A methionine on a helix of the flagellar secretion chaperone FliS, from Gammaproteobacteria, lay at the centre of the site addressed by a 112-residue nanobody. All structures and outcomes here were computed: predictions, not assays, decided each comparison.

Target sequence: MESMKAAVNAYQNVQIDAAVLGASPHELIAKLLAKSIESIAEAKGYMIKGDIPNKSAHLQIAMSIISDGLRGSLDMEAGGEIAENLDSLYEYMLQRLMSSHAGNDPALLDEVAALLRQIKSGWDGIKP

Starting nanobody: EVQLVESGGGLVQAGGSLRLSCVASGITISGRYLAWYRQPPGNERDWVATIGPGITAYADSVKGRFTVSRDNAKNTLYLQMNSLEPEDTATYYCWDHETNIWGQGTLVTVSS

Co-folded model of the target and the binder:
């Protein structure tokens, strides 16, 4: 319930389609993972074009999803080591996204996107 | 014009402390993703610490010793550096994610 509120707030802050607000907690996390991957791909396209403002905007969307939605959804009390490991991984991803932006390095975007796809694959395999 | 101006660097003995400041103009730091980076002599610029909406994060090498903070009223980002080691010697830069603007840097030298 606190994790659902964090996920809903993250979607509202990035102005995502209202249809997502009716999704189950499992569906909401799946959509957050998908949207973060999409935003990173968009940022990479703008990076290649040299479009700094749009690169920054799409990275901020991805970072907000990771920090507010995905990290905010972790049940650190009940989740134990798994939740702690995911929290650390999300923190690493935030660092890599900012480093990609600062250094104009698209390989770091690819790295984060790959990690998010692995997490999404595992998440999608869990029964709702 | 957006500017970030670092200060507070200097020479300090190992085990000592320094507080770096980064004064922003042309932007309001409240609600932004801001970071400290450092560039050791002859090396690439390394991430040190980040502060942003709902999050504060540190490089493993500085966890427990460094604290990033901000004072919205003074429009200033801080880096409190404790238990300094010679490997902390570097030019320290602040950085704003949204504008991709860097400060000029402030040199920190830690002697043994």
């Amino acid at each position: 319930m606190e994790s659902m509120k964090a996920a809903v707030n993250a979607y509202q802050n990035v102005q995502i389609d209202a249809a997502v607000l009716g999704a189950s907690p499992h569906e909401l996390i799946a959509k957050l993972l998908a949207k973060s991957i999409e935003s990173i791909a968009e940022a990479k396209g703008y990076m290649i074009k040299g479009d700094i403002p749009n690169k920054s905007a799409h990275l901020q969307i991805a970072m907000s999803i990771i920090s507010d939605g995905l990290r905010g959804s972790l049940d650190m009390e009940a989740g134990g080591e798994i939740a702690e490991n995911l929290d650390s991984l999300y923190e690493y991803m935030l660092q890599r996204l900012m480093s990609s932006h600062a250094g104009n390095d698209p390989a770091l975007l690819d790295e984060v996107a790959a990690l998010l796809r692995q997490i999404k694959s595992g998440w999608d395999g869990i029964k709702p | 014009e957006v500017q970030l101006v670092e200060s507070g660097g200097g020479l300090v003995q190992a085990g000592g402390s320094l507080r770096l400041s980064c004064v922003a103009s042309g932007i309001t730091i409240s609600g932004r993703y801001l970071a400290w980076y450092r560039q050791p002599p002859g090396n690439e610029r390394d991430w040190v610490a980040t502060i942003g909406p709902g999050i504060t994060a540190y490089a493993d090498s500085v966890k427990g010793r460094f604290t990033v903070s901000r004072d919205n009223a003074k429009n200033t980002l801080y880096l409190q550096m404790n238990s300094l080691e010679p490997e902390d010697t570097a030019t320290y830069y602040c950085w704003d994610h949204e504008t991709n603007i860097w400060g000029q840097g402030t040199l920190v030298t830690v002697s043994s």

Numbering runs sequentially along each chain rather than by an antibody scheme. That methionine, FliS M98, initially met nanobody Y33 (CDR1), T50 (CDR2), and W95 and H97 (CDR3). Each trial mutated the incumbent, the best design so far, and was compared with it. Mutated residues always belong to the nanobody, and their contact partners to FliS.

Trial 1 combined T50R and N100R, replacing residues that rested on FliS M98 and H101, respectively. Predicted affinity fell sharply. No reliable pose emerged; long, charged arginines may have been hard to fit at these close contacts.

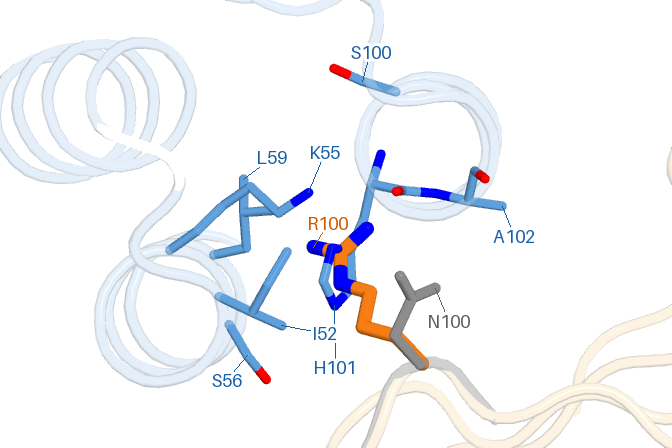
N100R overlaid on the incumbent's pose near FliS K55 and H101, with the old side chain gray, the new one orange and target residues blue. These views use one predicted model apiece and draw its polar contacts as dashes; some don't hold up in repeat predictions, and the text doesn't count them.

Trial 2 introduced I55E, A57K and H97G. In CDR2, I55 had contacted FliS L94 and A57 had grazed E91, while H97 lay against Q60, M63, M98 and H101, with a backbone hydrogen bond to H101. In the model, the nanobody appeared much worse at binding. Its placement was uncertain, plausibly because charge replaced a hydrophobic contact and glycine removed another.

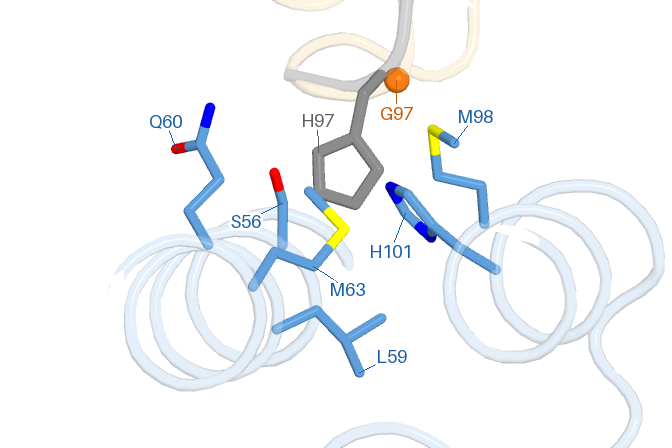
H97G overlaid on the incumbent's pose near FliS M63, M98 and H101.

Trial 3 made Y33R, T56S and W95G. Y33 had covered FliS M63 and M98, T56 had brushed E91, and W95 had spanned M98, H101 and A102. This variant was predicted to bind more weakly. It docked differently: R33 met S88, L89 and Y92, hydrogen-bonding to S88, the S56 backbone bonded to Q118, and G95 had no stable partner. Losing both aromatic rings probably released the original site.

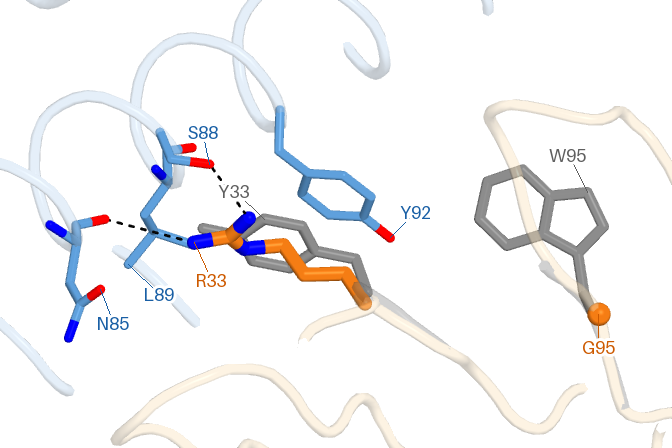
Y33R and W95G near FliS S88, L89 and Y92, with the old binder overlaid on the new pose.

Trial 4 combined P53N, I55G and W95M. P53 had skimmed FliS S67, I55 had met L94, and W95 had covered M98, H101 and A102. The modelled complex was likely far looser. No pose was dependable, perhaps because flexible methionine could not replace a broad ring and glycine offered no side chain to pack.

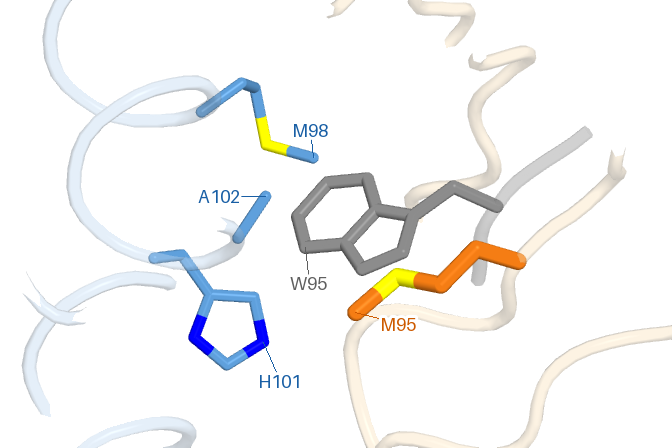
W95M beside FliS M98, H101 and A102.

Trial 5 paired I55Q, at the FliS L94 contact, with E98N, whose backbone had hydrogen-bonded to FliS S56. Computed affinity decreased greatly. The nanobody had no well-defined placement; polar glutamine may have been a poor partner for leucine, although the mutations were not separated.

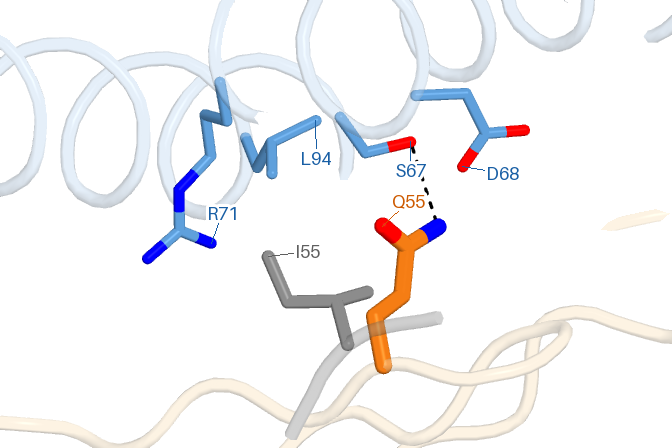
I55Q near FliS R71 and L94.

Trial 6 introduced T50S, T56R and E98P. T50 had lain on FliS M98, T56 had grazed E91, and the E98 backbone had bonded to FliS S56. The model indicated better binding, and the variant became the incumbent. S50 kept the M98 contact and gained a hydrogen bond to FliS Q95, R56 made a backbone hydrogen bond to E91, and P98 preserved the bond to S56. The added polar contacts may have secured CDR2.

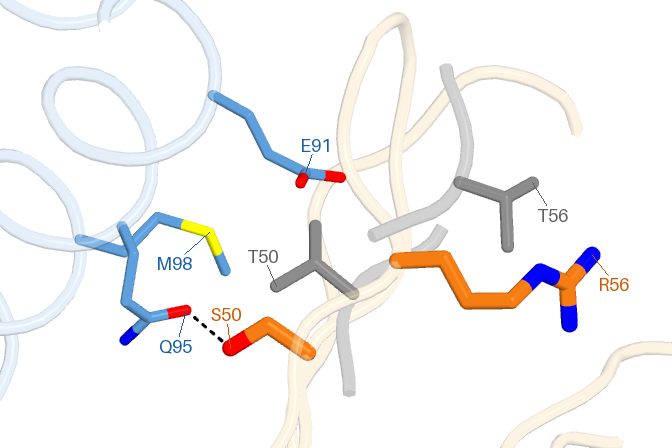
T50S and T56R beside FliS E91, Q95 and M98.

Trial 7 tested S50T alone, where serine had bonded to FliS Q95 and touched M98. This nanobody was predicted to bind far more weakly. Threonine kept both contacts, but R56 lost its bond to E91. The contacts hardly explained so large an effect, though the extra methyl group may have crowded the interface. In this background, the single reversion showed a preference for serine.

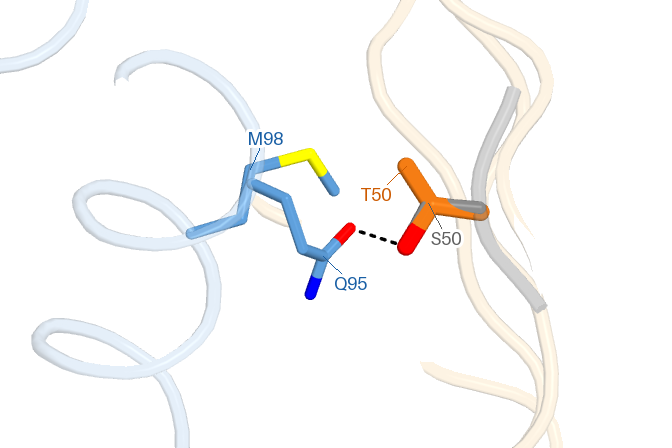
S50T beside FliS Q95 and M98.

Trial 8 combined H97N and P98D. H97 had contacted FliS L59, M63, M98 and H101, and the backbones at 97 and 98 had bonded to FliS H101 and S56, respectively. The predicted complex was likely tighter, and both mutations were carried forward. The two backbone bonds survived, N97 packed only against M63, and D98 gained a contact with Q60. Short polar side chains may have suited this stretch of CDR3. The R56 bond to E91 disappeared, suggesting that it was dispensable.

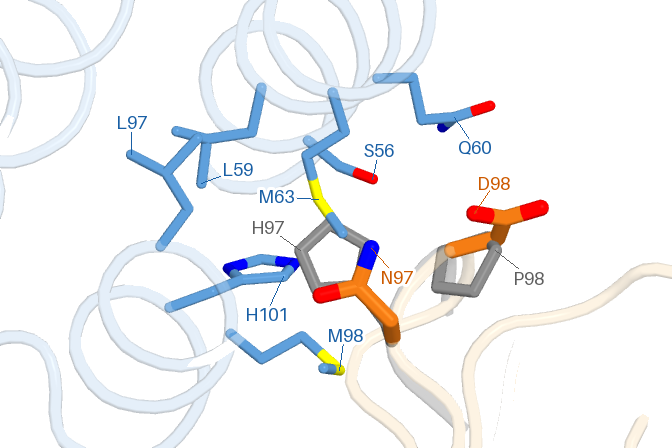
H97N and P98D near FliS S56, Q60, M63 and H101.

Trial 9 made P53Q and W95L. P53 had lightly touched FliS S67, R71 and L94, and W95 had rested on M98, H101 and A102. Expected affinity dropped steeply. No credible pose was found. Leucine may have been too small to replace tryptophan, or removing proline may have loosened CDR2.

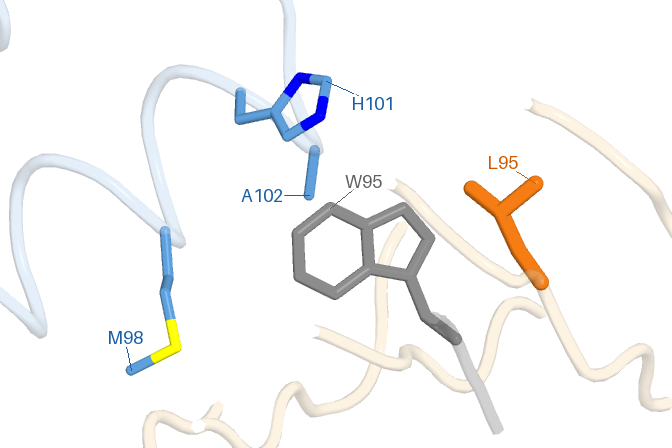
W95L beside FliS M98, H101 and A102.

Trial 10 introduced Y33F, S50T and N97H. Y33 had covered FliS M63 and M98 and hydrogen-bonded to S67, S50 had engaged Q95 and M98, and N97 had met M63 and H101. The model left this nanobody much worse at binding. Its pose was unresolved. Phenylalanine lacked the hydroxyl to bond with S67, but S50T had already been costly alone and could have accounted for the loss.

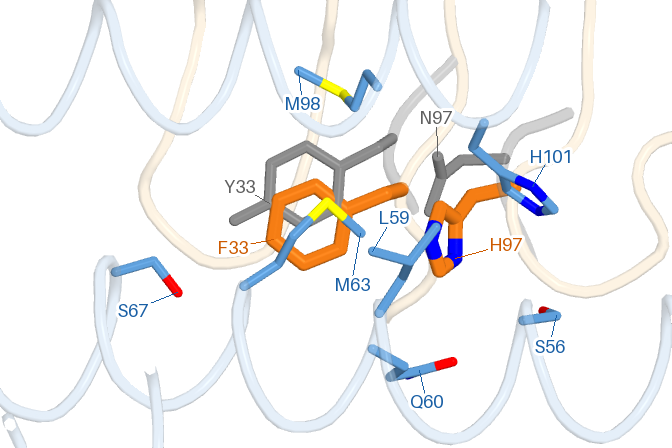
N97H and Y33F near FliS M63, S67, M98 and H101.

Trial 11 paired P53T with G54N in CDR2. The proline had skimmed FliS S67, R71 and L94, and the glycine backbone had bonded to R71. The variant was predicted to bind much more weakly. It could not be placed reliably, possibly because proline and glycine together shaped the turn that presented this backbone to R71.

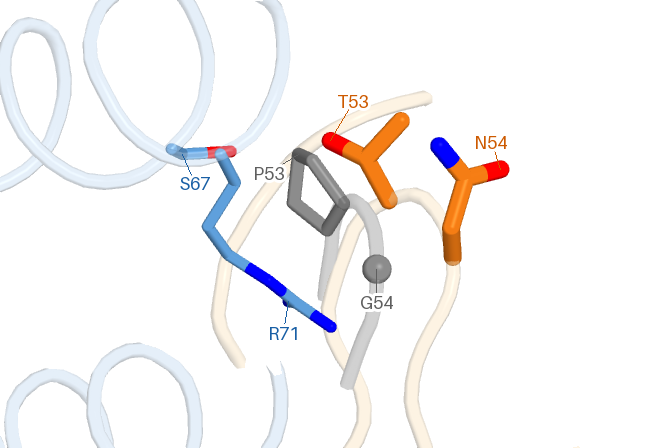
G54N and P53T overlaid on the incumbent's pose near FliS S67 and R71.

Trial 12 combined Y33H, A57L and D98Y. Y33 had engaged FliS M63, S67 and M98, A57 had grazed Q95, and D98 had met S56 and Q60. The computed complex was likely far looser. No settled pose resulted; a smaller, more polar ring on the methionines, or added bulk at the other positions, could have been responsible.

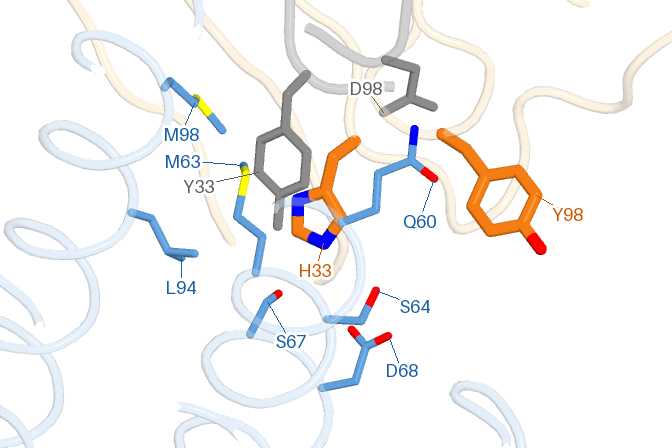
Y33H and D98Y near FliS Q60, M63, S67 and M98.

Trial 13 made G54R, I55H and N97L. G54 had bonded to FliS R71, I55 now lay against E91, Q95 and M98, and N97 had met M63 and H101. Predicted affinity decreased substantially. R54 formed a salt bridge with D68 in place of the R71 bond, H55 contacted L94, and L97 spread over Q60, M63, M98 and H101, keeping its backbone bond. These gains perhaps failed to offset a disturbed CDR2 turn.

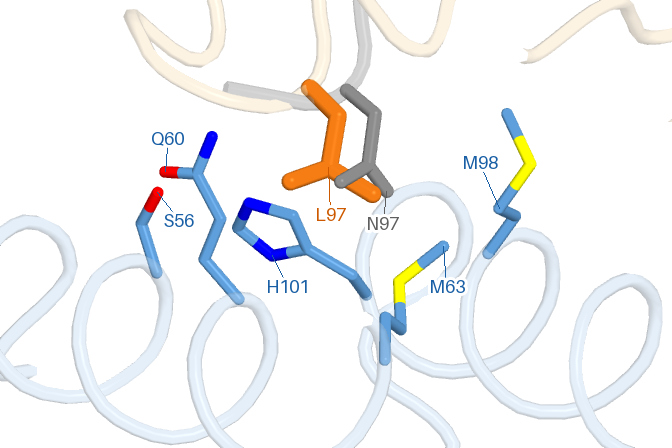
N97L beside FliS Q60, M63, M98 and H101.

Trial 14 introduced N97W and D98H, where asparagine had engaged FliS M63 and H101, and aspartate S56 and Q60. In the model, binding appeared far worse. W97 kept the backbone bond and packed against FliS L59, Q60, M63, L97, M98 and H101, and R56 regained its E91 bond. H98, however, only brushed S56 and Q60. Losing the backbone bond to FliS S56 may have outweighed the extra packing.

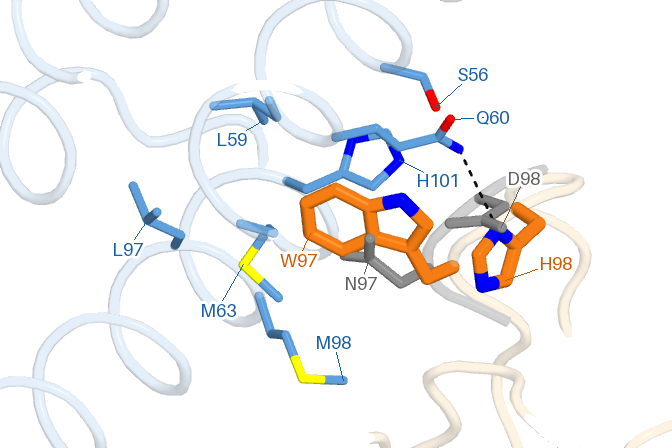
N97W and D98H near FliS S56, Q60, M63 and H101.

Trial 15 combined Y33G, N97F and D98E. Y33 had engaged FliS M63, S67 and M98, N97 had met M63 and H101, and D98 had met S56 and Q60. This nanobody was expected to bind far more weakly. F97 packed broadly and made backbone bonds to FliS S56 and H101, and E98 kept its S56 bond, but G33 had no lasting contact. The pose shifted, and CDR2 lost interactions with Q95, R71 and E91. The tyrosine ring had probably helped hold that loop in register.

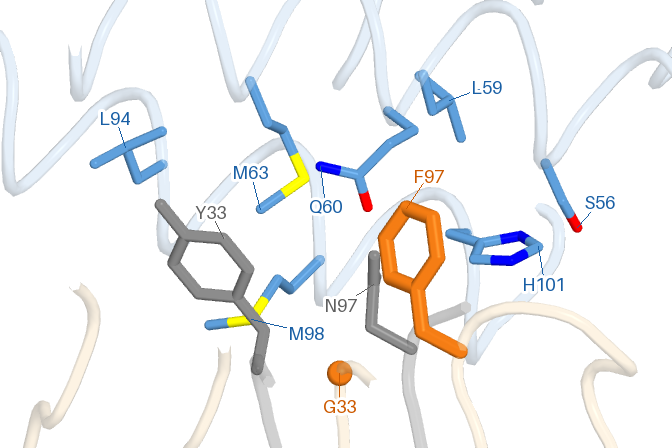
N97F and Y33G near FliS Q60, M63, M98 and H101.

Trial 16 paired I55L with W95L. I55 had contacted FliS E91, Q95 and M98, and W95 had covered M98, H101 and A102. The modelled complex was likely much looser. Its geometry was uncertain. Both replacements were hydrophobic, suggesting that shape and size also mattered at one or both positions.

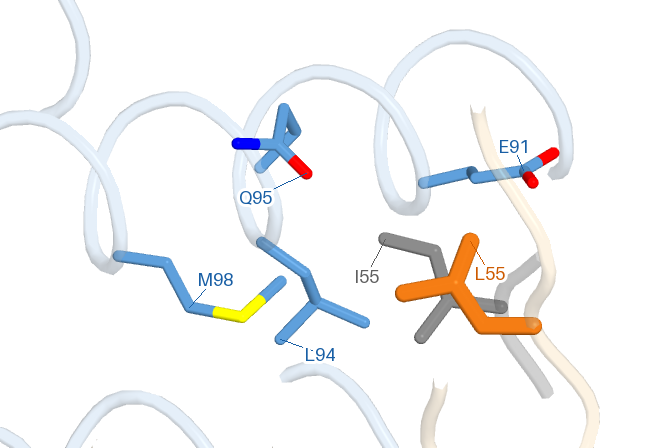
I55L overlaid on the incumbent's pose near FliS E91, L94, Q95 and M98.

Trial 17 tested N100Y alone, where asparagine in CDR3 had rested on FliS H101. Predicted affinity increased, and the variant became the incumbent. Y100 packed against I52, H101 and A102 and hydrogen-bonded to N104 and the backbones of H101 and A102. Tyrosine probably suited this helix end by supplying both a ring and polar bonds, enough to offset the loss of the Y33 bond to S67 and the I55 contact with M98.

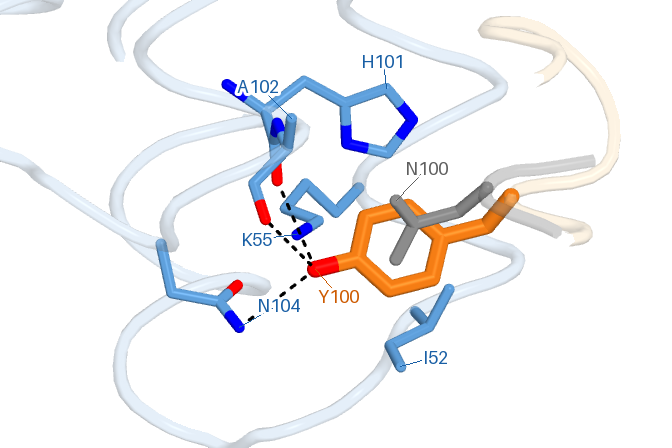
N100Y beside FliS I52, H101, A102 and N104.

Trial 18 introduced R56K, N97F and Y100D. R56 had grazed FliS E91, N97 had met M63 and H101, and Y100 had engaged I52, H101, A102 and N104. The model showed binding neither clearly better nor worse, so the incumbent stayed. K56 still grazed E91, and F97 kept the backbone bond while covering L59, Q60, M63, M98 and H101. D100 retained I52 and H101 and formed a salt bridge with FliS K55. These gains may have balanced the lost tyrosine bonds.

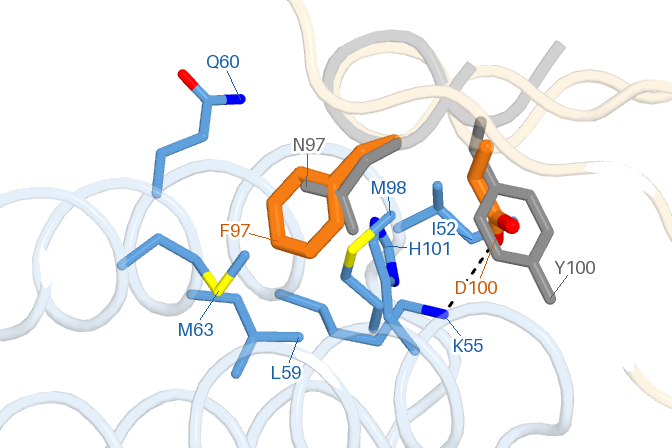
N97F and Y100D near FliS I52, K55, M63 and H101.

Trial 19 combined Y33M, P53L and Y100H. Y33 had covered FliS M63 and M98, P53 had skimmed S67, R71 and L94, and Y100 had engaged I52, H101, A102 and N104. The variant was predicted to bind much more weakly. No trustworthy pose remained. Because position 100 had accommodated smaller residues, the changes at 33 and 53 seemed likelier causes.

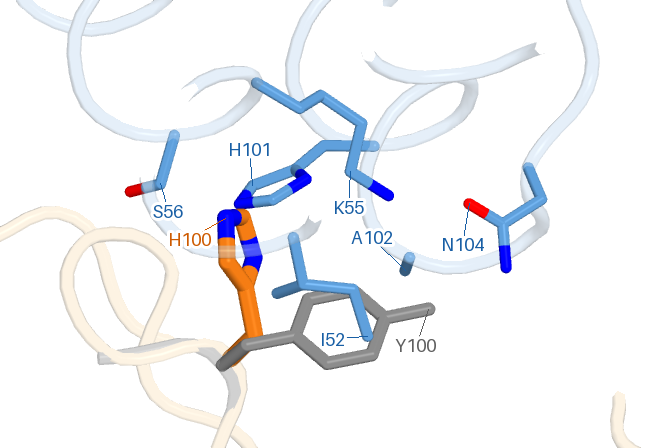
Y100H overlaid on the incumbent's pose near FliS I52, H101 and N104.

The best design came from trial 17 and differed from the start by T50S, T56R, H97N, E98D and N100Y. It was predicted to bind far more strongly than the starting nanobody, with a confidently modelled interface.

Final sequence: EVQLVESGGGLVQAGGSLRLSCVASGITISGRYLAWYRQPPGNERDWVASIGPGIRAYADSVKGRFTVSRDNAKNTLYLQMNSLEPEDTATYYCWDNDTYIWGQGTLVTVSS

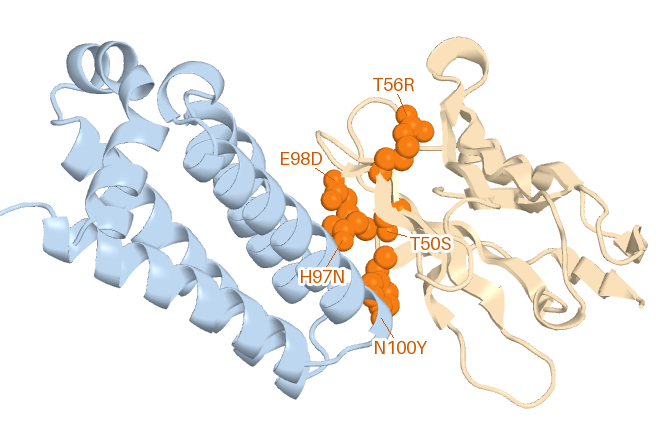
The final complex, with FliS pale blue, the nanobody pale orange and side chains that differ from the start as orange spheres.

Overall, the predictions favored aromatic cover of FliS M63, M98, H101 and A102 by nanobody Y33 and W95, with framework Y37 and W102 against A102 and W47 against FliS Q95. In CDR2 they favored a small serine at 50 bonding to FliS Q95, the P53–G54 turn beside R71, and hydrophobic I55 against L94. In CDR3 they favored N97 and D98, with backbone bonds to FliS H101 and S56, and tyrosine at 100 reaching I52 and N104. Aspartate at 100 with phenylalanine at 97 and lysine at 56 scored about as well.

The predictions argued against threonine at 50 and against replacing Y33, P53, G54, I55 or W95, although those residues were only ever changed in combination. Broader packing at 97 never produced a better design, so preserving the aromatic core and backbone bonds appeared to matter more than adding contacts.